# Editing a minibinder against a bacterial thioesterase

The target was a bacterial thioesterase.

Target sequence: MARVTLDLPDKFTFITRMAVRVSDINYGNHLGNDRMVSLLHEARLRYLRKYDFGEFNVGGVGIMVTDIAVSFLQQSFVGDDLTFQVGITDFNKYGCDFIYMVTNESQDRVIATAKTGIVFYDYDERKITPVPPVFYERCAPDQVLAMEE

Starting binder: RRPRYRTVTLLYRGERGVVAEIEYNYDVDNPDTGVGAELVIRFNEDLPDELPDDLAALAAEVEARYEQ

Structure prediction before any mutation:
């Protein structure tokens, strides 16, 4: 069982678009798999900015990536417009998963699916912290009712 | 036709031990395209001060090993 399996959410809550540029191309003249990871990072930053957060400031703490999983389904090339649908799921006390579906608009095809697991981290105290309530309230309001301890 | 997959594993080490484990699973019959490939990176949460800031650089290092 080495293959990645991602449970996509019923609905994504955020969409952003990025074009494949010549600087994104590898030796095979297609979007590099490493560049996809960079584009996913940009999409996550845009998600956070939509809710007035930053990677180092969500309710006074930061976000630390714990794991990444990407399935590469199709190639894309210079001039392609990519749509990144982003959602969050799988909350626990300390974090959640960002889930991504990447679509090539001109081909109407999913080119990648991905997950970025995160935990919240206080860089001043150097410890993992519980998910800030403001993150639940802004980003996952339908899940706030289930988080009583 | 059933794809044949191979996994390449790289351990990224910092000063205090393994910081990340990177697995790249690829279709041996289509290695240059990247199609059907999967990338998994797991970070050691016990060494948070050594976590790299550039996740794409880690992915590129694994891909470069495969393409050599």

The structures and binding effects described here may be plausible, but all were computed rather than measured.

## N25->E

The starting design served as the first reference. In its second strand, N25 hydrogen-bonded to target R3, and this mutant replaced it with glutamate. Predicted affinity was essentially unchanged. E25 formed a salt bridge with R3, and binder E38 gained a hydrogen bond to target S71, but the charge pair was apparently worth no more than the neutral bond.

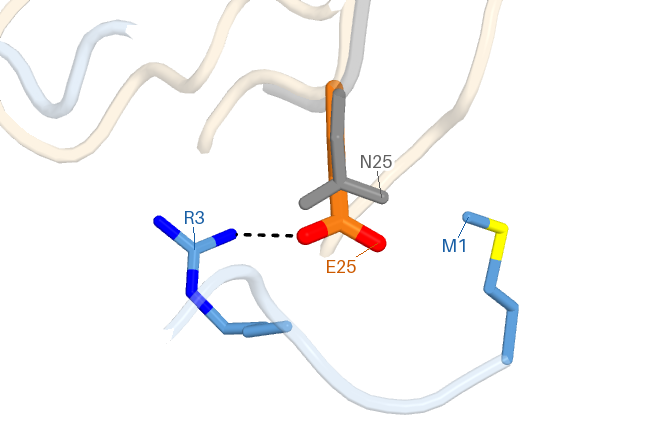
N25->E beside target M1 and R3, with the old side chain in gray, the new one in orange and target residues in blue. Only one of the repeated predictions is pictured each time, with dashes for its possible hydrogen bonds; only those that persist from model to model count as bonds in the text.

## E67->D

Binder E67, a loop residue with no lasting target contact, was shortened to aspartate. The edit was computed to be neutral. The aspartate kept the charge and likewise found no steady partner.

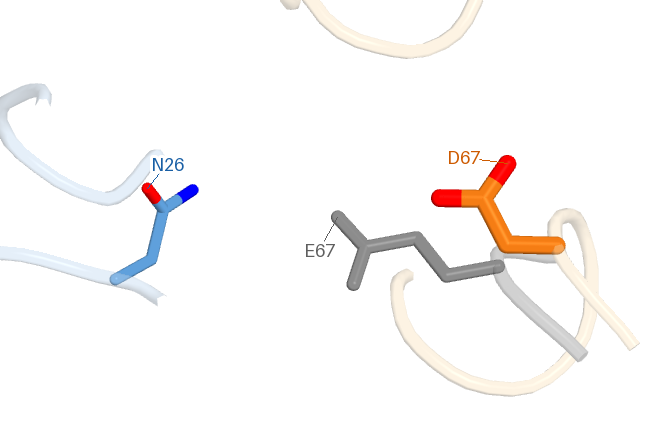
E67->D with target N26.

## E63->N/E67->N

Two binder glutamates became asparagines: helix residue E63, close to the like charge of target D34, and the unengaged E67. Predicted affinity stayed about level. N63 hydrogen-bonded to D34, while N67 remained free. Exchanging a repulsion for a hydrogen bond might be expected to help, and the contacts did not explain why it did not.

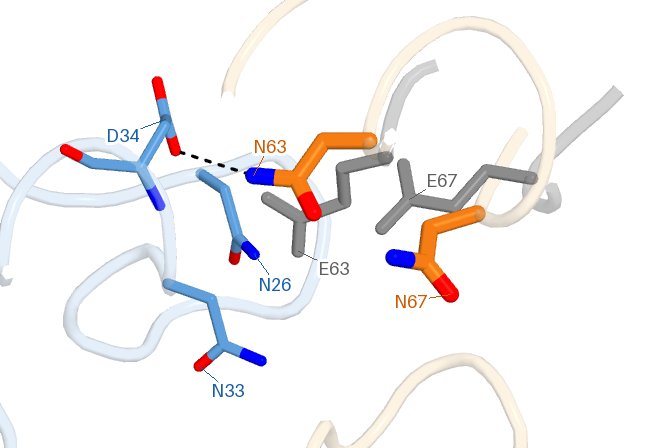
E63->N/E67->N with target N26, N33 and D34.

## E67->W

The same unengaged binder glutamate was replaced by tryptophan. This made no appreciable difference to predicted affinity. W67 rested against target N33, a contact that perhaps added little so near the binder's end.

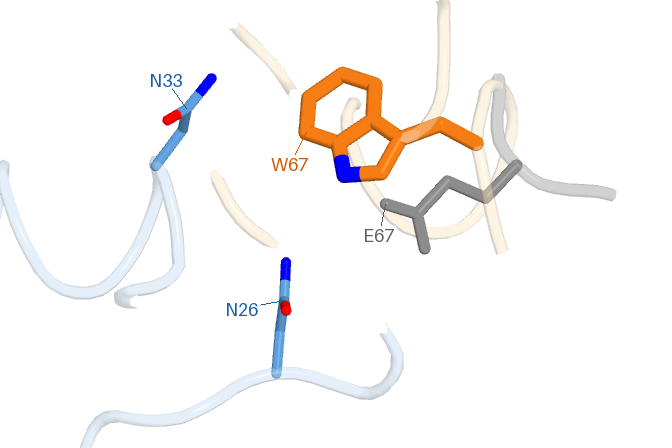
E67->W with target N26 and N33.

## R42->G

R42, in the binder's third strand, only grazed target T66 and D67 before it was changed to glycine. Predicted affinity was far lower, and the mutant could not be placed reliably on the target. Its neighbors I41 and F43 had both made backbone hydrogen bonds to a target strand. Flexible glycine is a poor strand former and probably undermined that pairing.

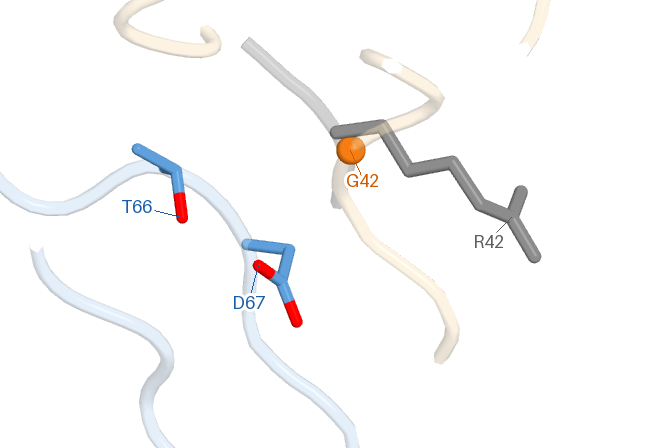
R42->G with target T66 and D67.

## T33->S/L39->K

Binder loop residue T33, whose backbone bonded to target Q75, became serine. Third-strand L39, which paired with the backbone of target V70 and lay against F72, became lysine. Together the edits were computed to be strongly unfavorable, leaving no dependable binding geometry. Placing a charge against the nonpolar F72 was the likelier cause, although neither edit was tried alone.

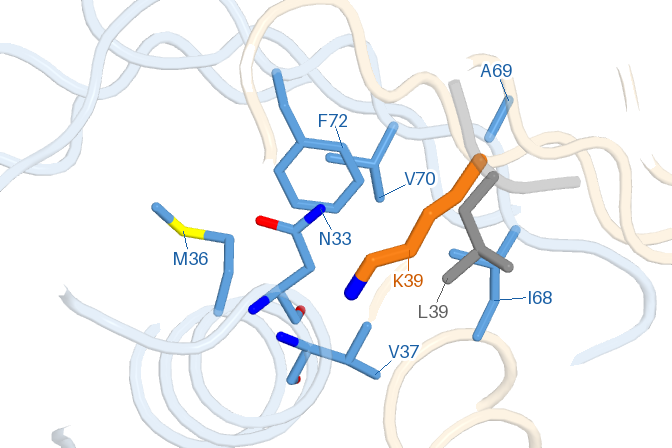
L39->K laid onto the reference's pose, among target residues including V37, V70 and F72.

## L39->W/E63->N

Here binder L39, next to target F72, became tryptophan, and binder E63, near target D34, became asparagine. The mutant had lower predicted affinity than the reference. W39 kept the backbone pairing and touched target N33, D34, V37 and F72, while N63 made only faint contact. However, binder Y24, N25 and D32 lost their hydrogen bonds to the target. Since N63 had been tolerated earlier, the bulky ring may have pushed this part of the interface out of position.

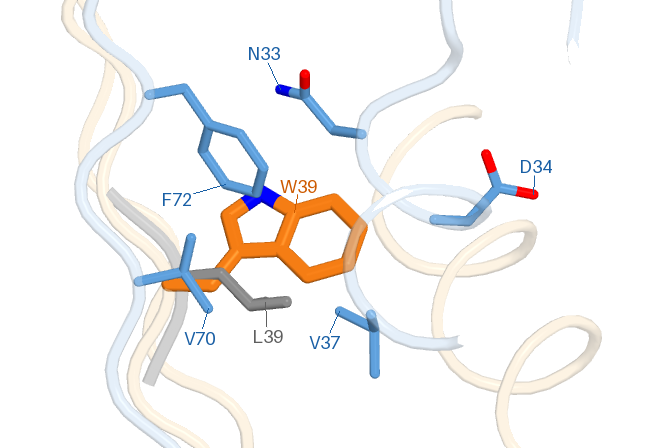
L39->W with target N33, D34, V37, V70 and F72.

## A60->K

A60, on the binder helix, sat against target D34 and was exchanged for lysine. Predicted affinity hardly moved. K60 still touched D34 but formed no salt bridge, which may be why the opposite charge brought no benefit.

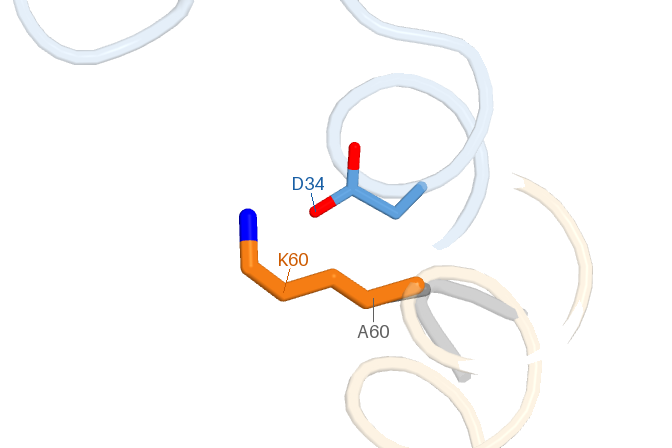
A60->K with target D34.

## E63->W

Tryptophan took the place of binder E63, the acid near target D34. The computed effect was negligible. W63 only brushed target N26 and N33, suggesting that the ring removed the charge without finding a snug fit.

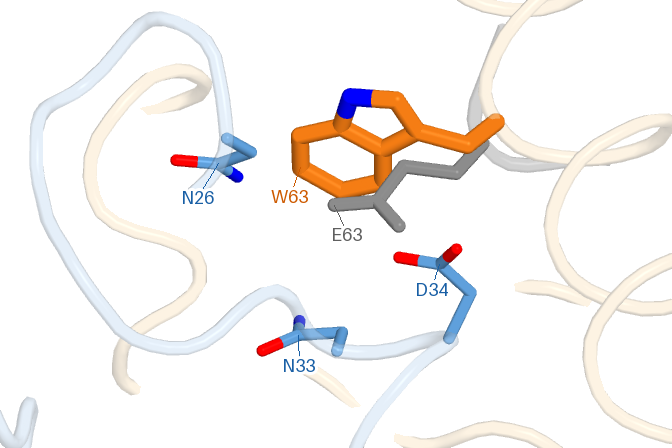
E63->W with target N26, N33 and D34.

## I41->E/L55->F

Binder I41, in the third strand, and L55, in the helix, both leaned on target I68, with I41 also bonding to its backbone. They became glutamate and phenylalanine, respectively. Predicted affinity was much lower, and no trustworthy complex emerged. A buried charge, an oversized ring or both could have spoiled this hydrophobic cluster.

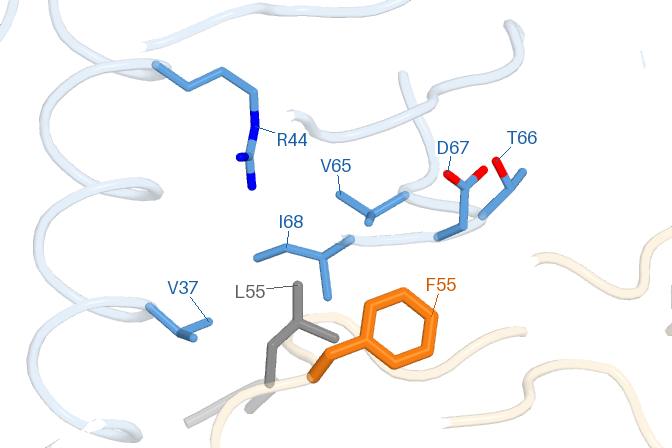
L55->F with target residues including V37, V65 and I68.

## F43->D

Aspartate replaced binder F43, which covered target V65 and T66 and paired with the T66 backbone. This single edit was computed to be highly unfavorable, and the binder's placement became uncertain. A small, charged side chain probably sacrificed the nonpolar packing while also suiting the strand less well.

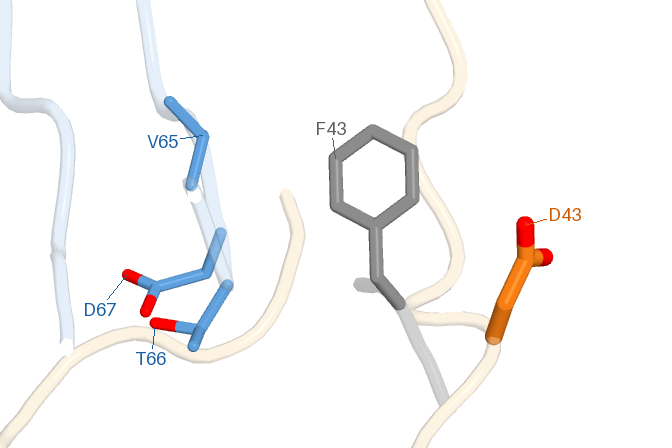
F43->D with target V65, T66 and D67.

## A60->D

Binder A60, in contact with target D34, was next changed to aspartate. Predicted affinity remained comparable to the reference. D60 stayed against D34 despite their like charges. With lysine also tolerated, this position seemed indifferent to charge, perhaps because water screened it.

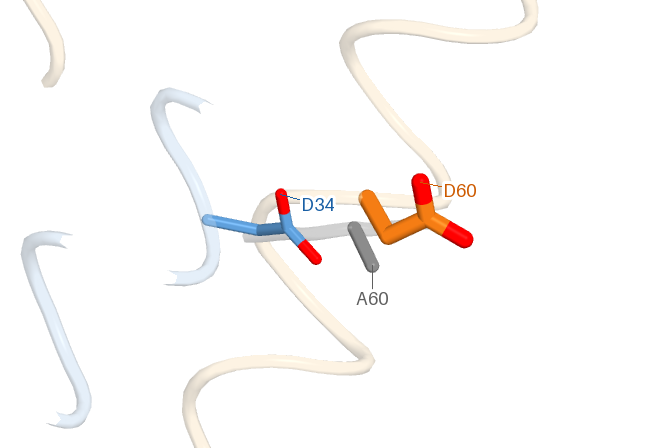
A60->D with target D34.

## P48->L

P48, in a binder loop, rested on target M64 and Y121 and was changed to leucine. Predicted affinity was higher, and this mutant became the reference. L48 kept both contacts and also reached target I128. The longer, branched side chain likely covered this hydrophobic patch more fully than proline had.

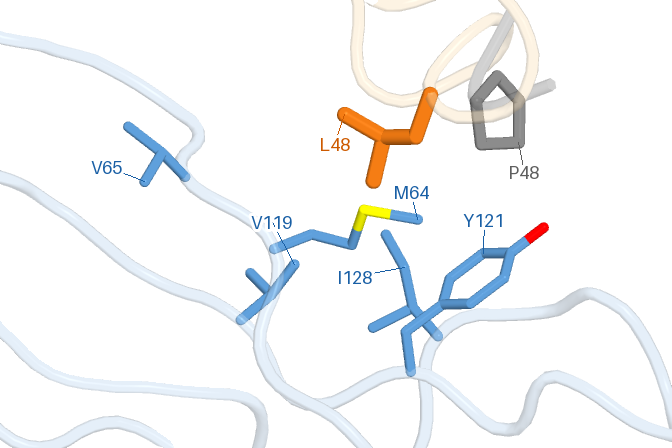
P48->L with target M64, V65, V119, Y121 and I128.

## N25->R

With L48 in place, binder N25 was switched to arginine, having hydrogen-bonded to target R3. The edit was computed to be neutral and was not kept. R25 had no stable partner, and binder Y5, G36 and E38 lost contacts with target R3 or V4. Those contacts near the target's N-terminus therefore appeared to contribute little.

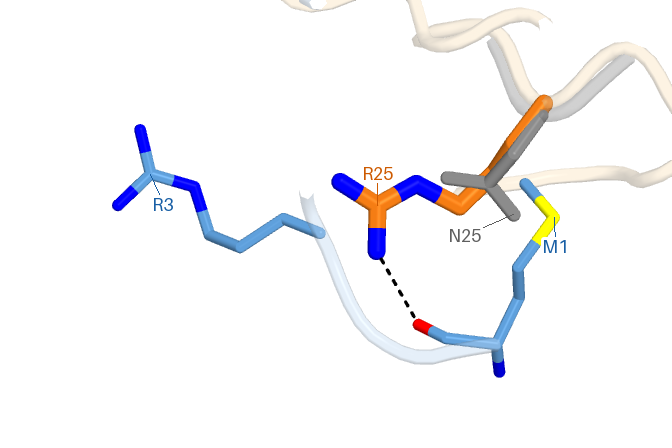
N25->R with target M1 and R3.

## E63->I

Binder E63, which now touched target N33 as well as lying near D34, became isoleucine. The edit was computed to be favorable and joined L48 in the reference. I63 nestled against both residues. Binder A56 also gained contact with target S38, and binder E67 with target N26 and H30. Asparagine and tryptophan had removed the same charge without benefit in the starting design, so isoleucine's compact nonpolar shape probably helped to seat the helix.

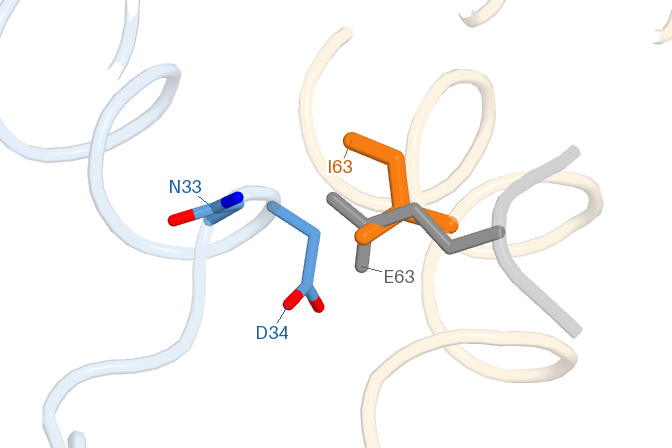
E63->I with target N33 and D34.

## N25->R/L51->Q

Binder N25, touching target M1 and bonded to R3, became arginine, while loop residue L51, only skimming target M64 and V65, became glutamine. The pair gave higher predicted affinity, and both edits were carried forward. R25 lay against R3. Q51 settled onto M64 and hydrogen-bonded to the V65 backbone, which a leucine side chain cannot do. The earlier neutral result for N25->R pointed to Q51 as the likely source, though that comparison had used a different reference.

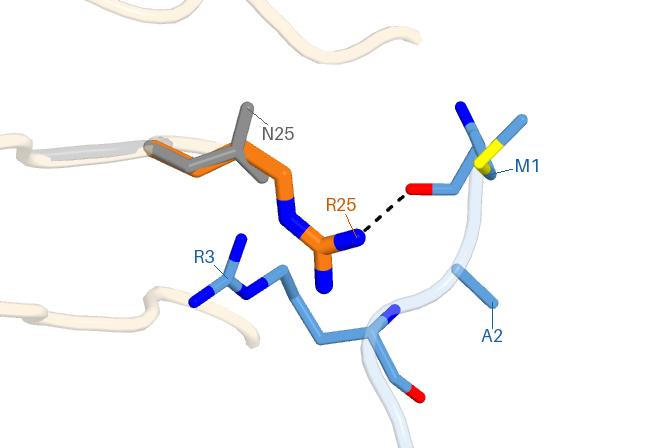
N25->R with target M1, A2 and R3.

## E38->D

In the binder's third strand, E38 formed a salt bridge with target R3 and touched S71. Shortening it to aspartate left predicted affinity about the same, so E38 stayed. D38 lost the salt bridge but contacted target R3 and V4 and bonded to the V4 backbone. These contacts, with new ones elsewhere to target M1 and V70, may have compensated.

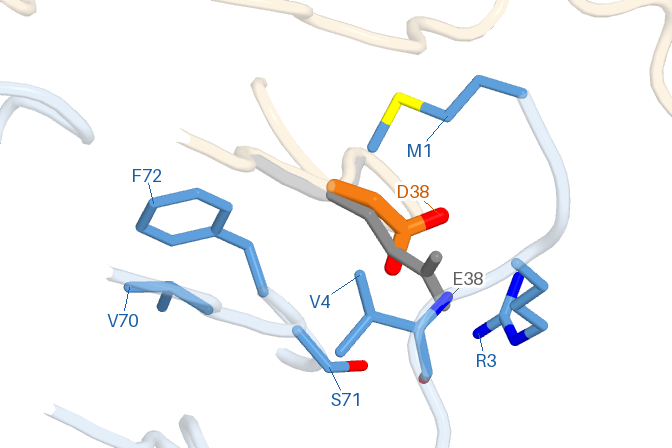
E38->D with target residues including R3, V4 and S71.

## Q51->W

Binder Q51, lying on target M64 and bonded to the V65 backbone, was replaced by tryptophan. The change was computed to be unfavorable, and the reference retained glutamine. W51 touched target M64 and T66 but lacked the hydrogen bond. Binder A37 gained packing against target F72, whereas binder A59 lost touch with target D34. Taken with the leucine result, this suggested that the polar bond mattered more here than nonpolar bulk.

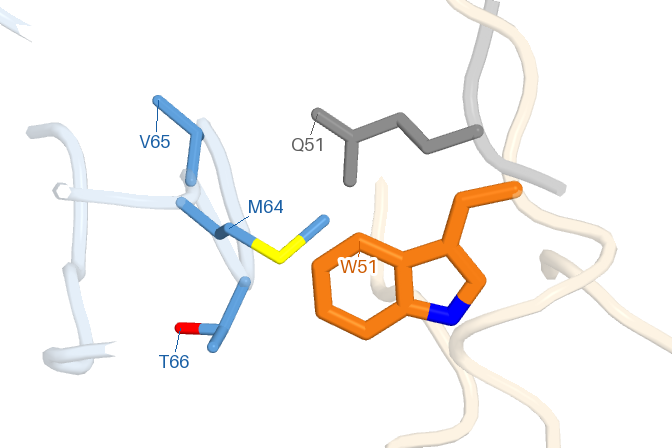
Q51->W with target M64, V65 and T66.

## N25->R/P48->L/L51->Q/E63->I

The best design overall carried these four edits. Its predicted affinity was far higher than that of the start, and its interface was modelled with confidence.

Final binder: RRPRYRTVTLLYRGERGVVAEIEYRYDVDNPDTGVGAELVIRFNEDLLDEQPDDLAALAAEVIARYEQ

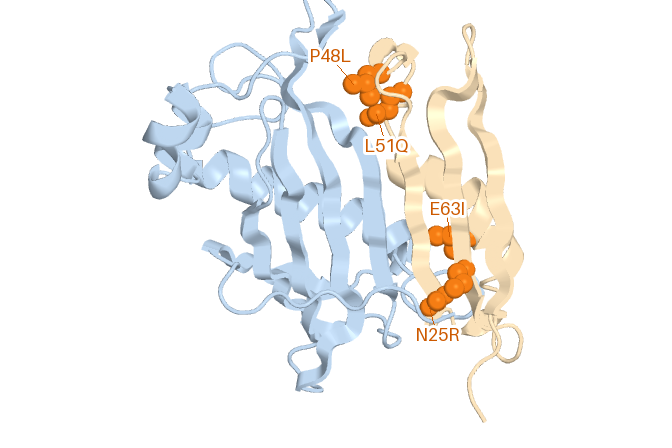
The final complex, with the target in pale blue, the binder in pale orange and side chains that differ from the start as orange spheres.

## What this target wants from a binder

The predictions favored a binder strand, G36 to F43, paired backbone to backbone with the target strand from T66 to F72. Binder L39, I41 and F43 supplied hydrophobic side chains, with L55 alongside. Every mutant that put a charge at 39, 41 or 43 had far lower predicted affinity, although only F43->D was tried alone. Glycine at 42 and probably tryptophan at 39 were also choices to avoid.

Around that strand, the predictions favored leucine at binder position 48 for the target's M64, Y121 and I128 patch, a hydrogen-bonding glutamine rather than a large ring at 51 for the target's V65 backbone, and a compact nonpolar side chain at 63 against target N33 and D34. Single edits at binder positions 25, 38, 60 and 67 made little computed difference, suggesting that close fit and an intact strand mattered more than matching surface charges.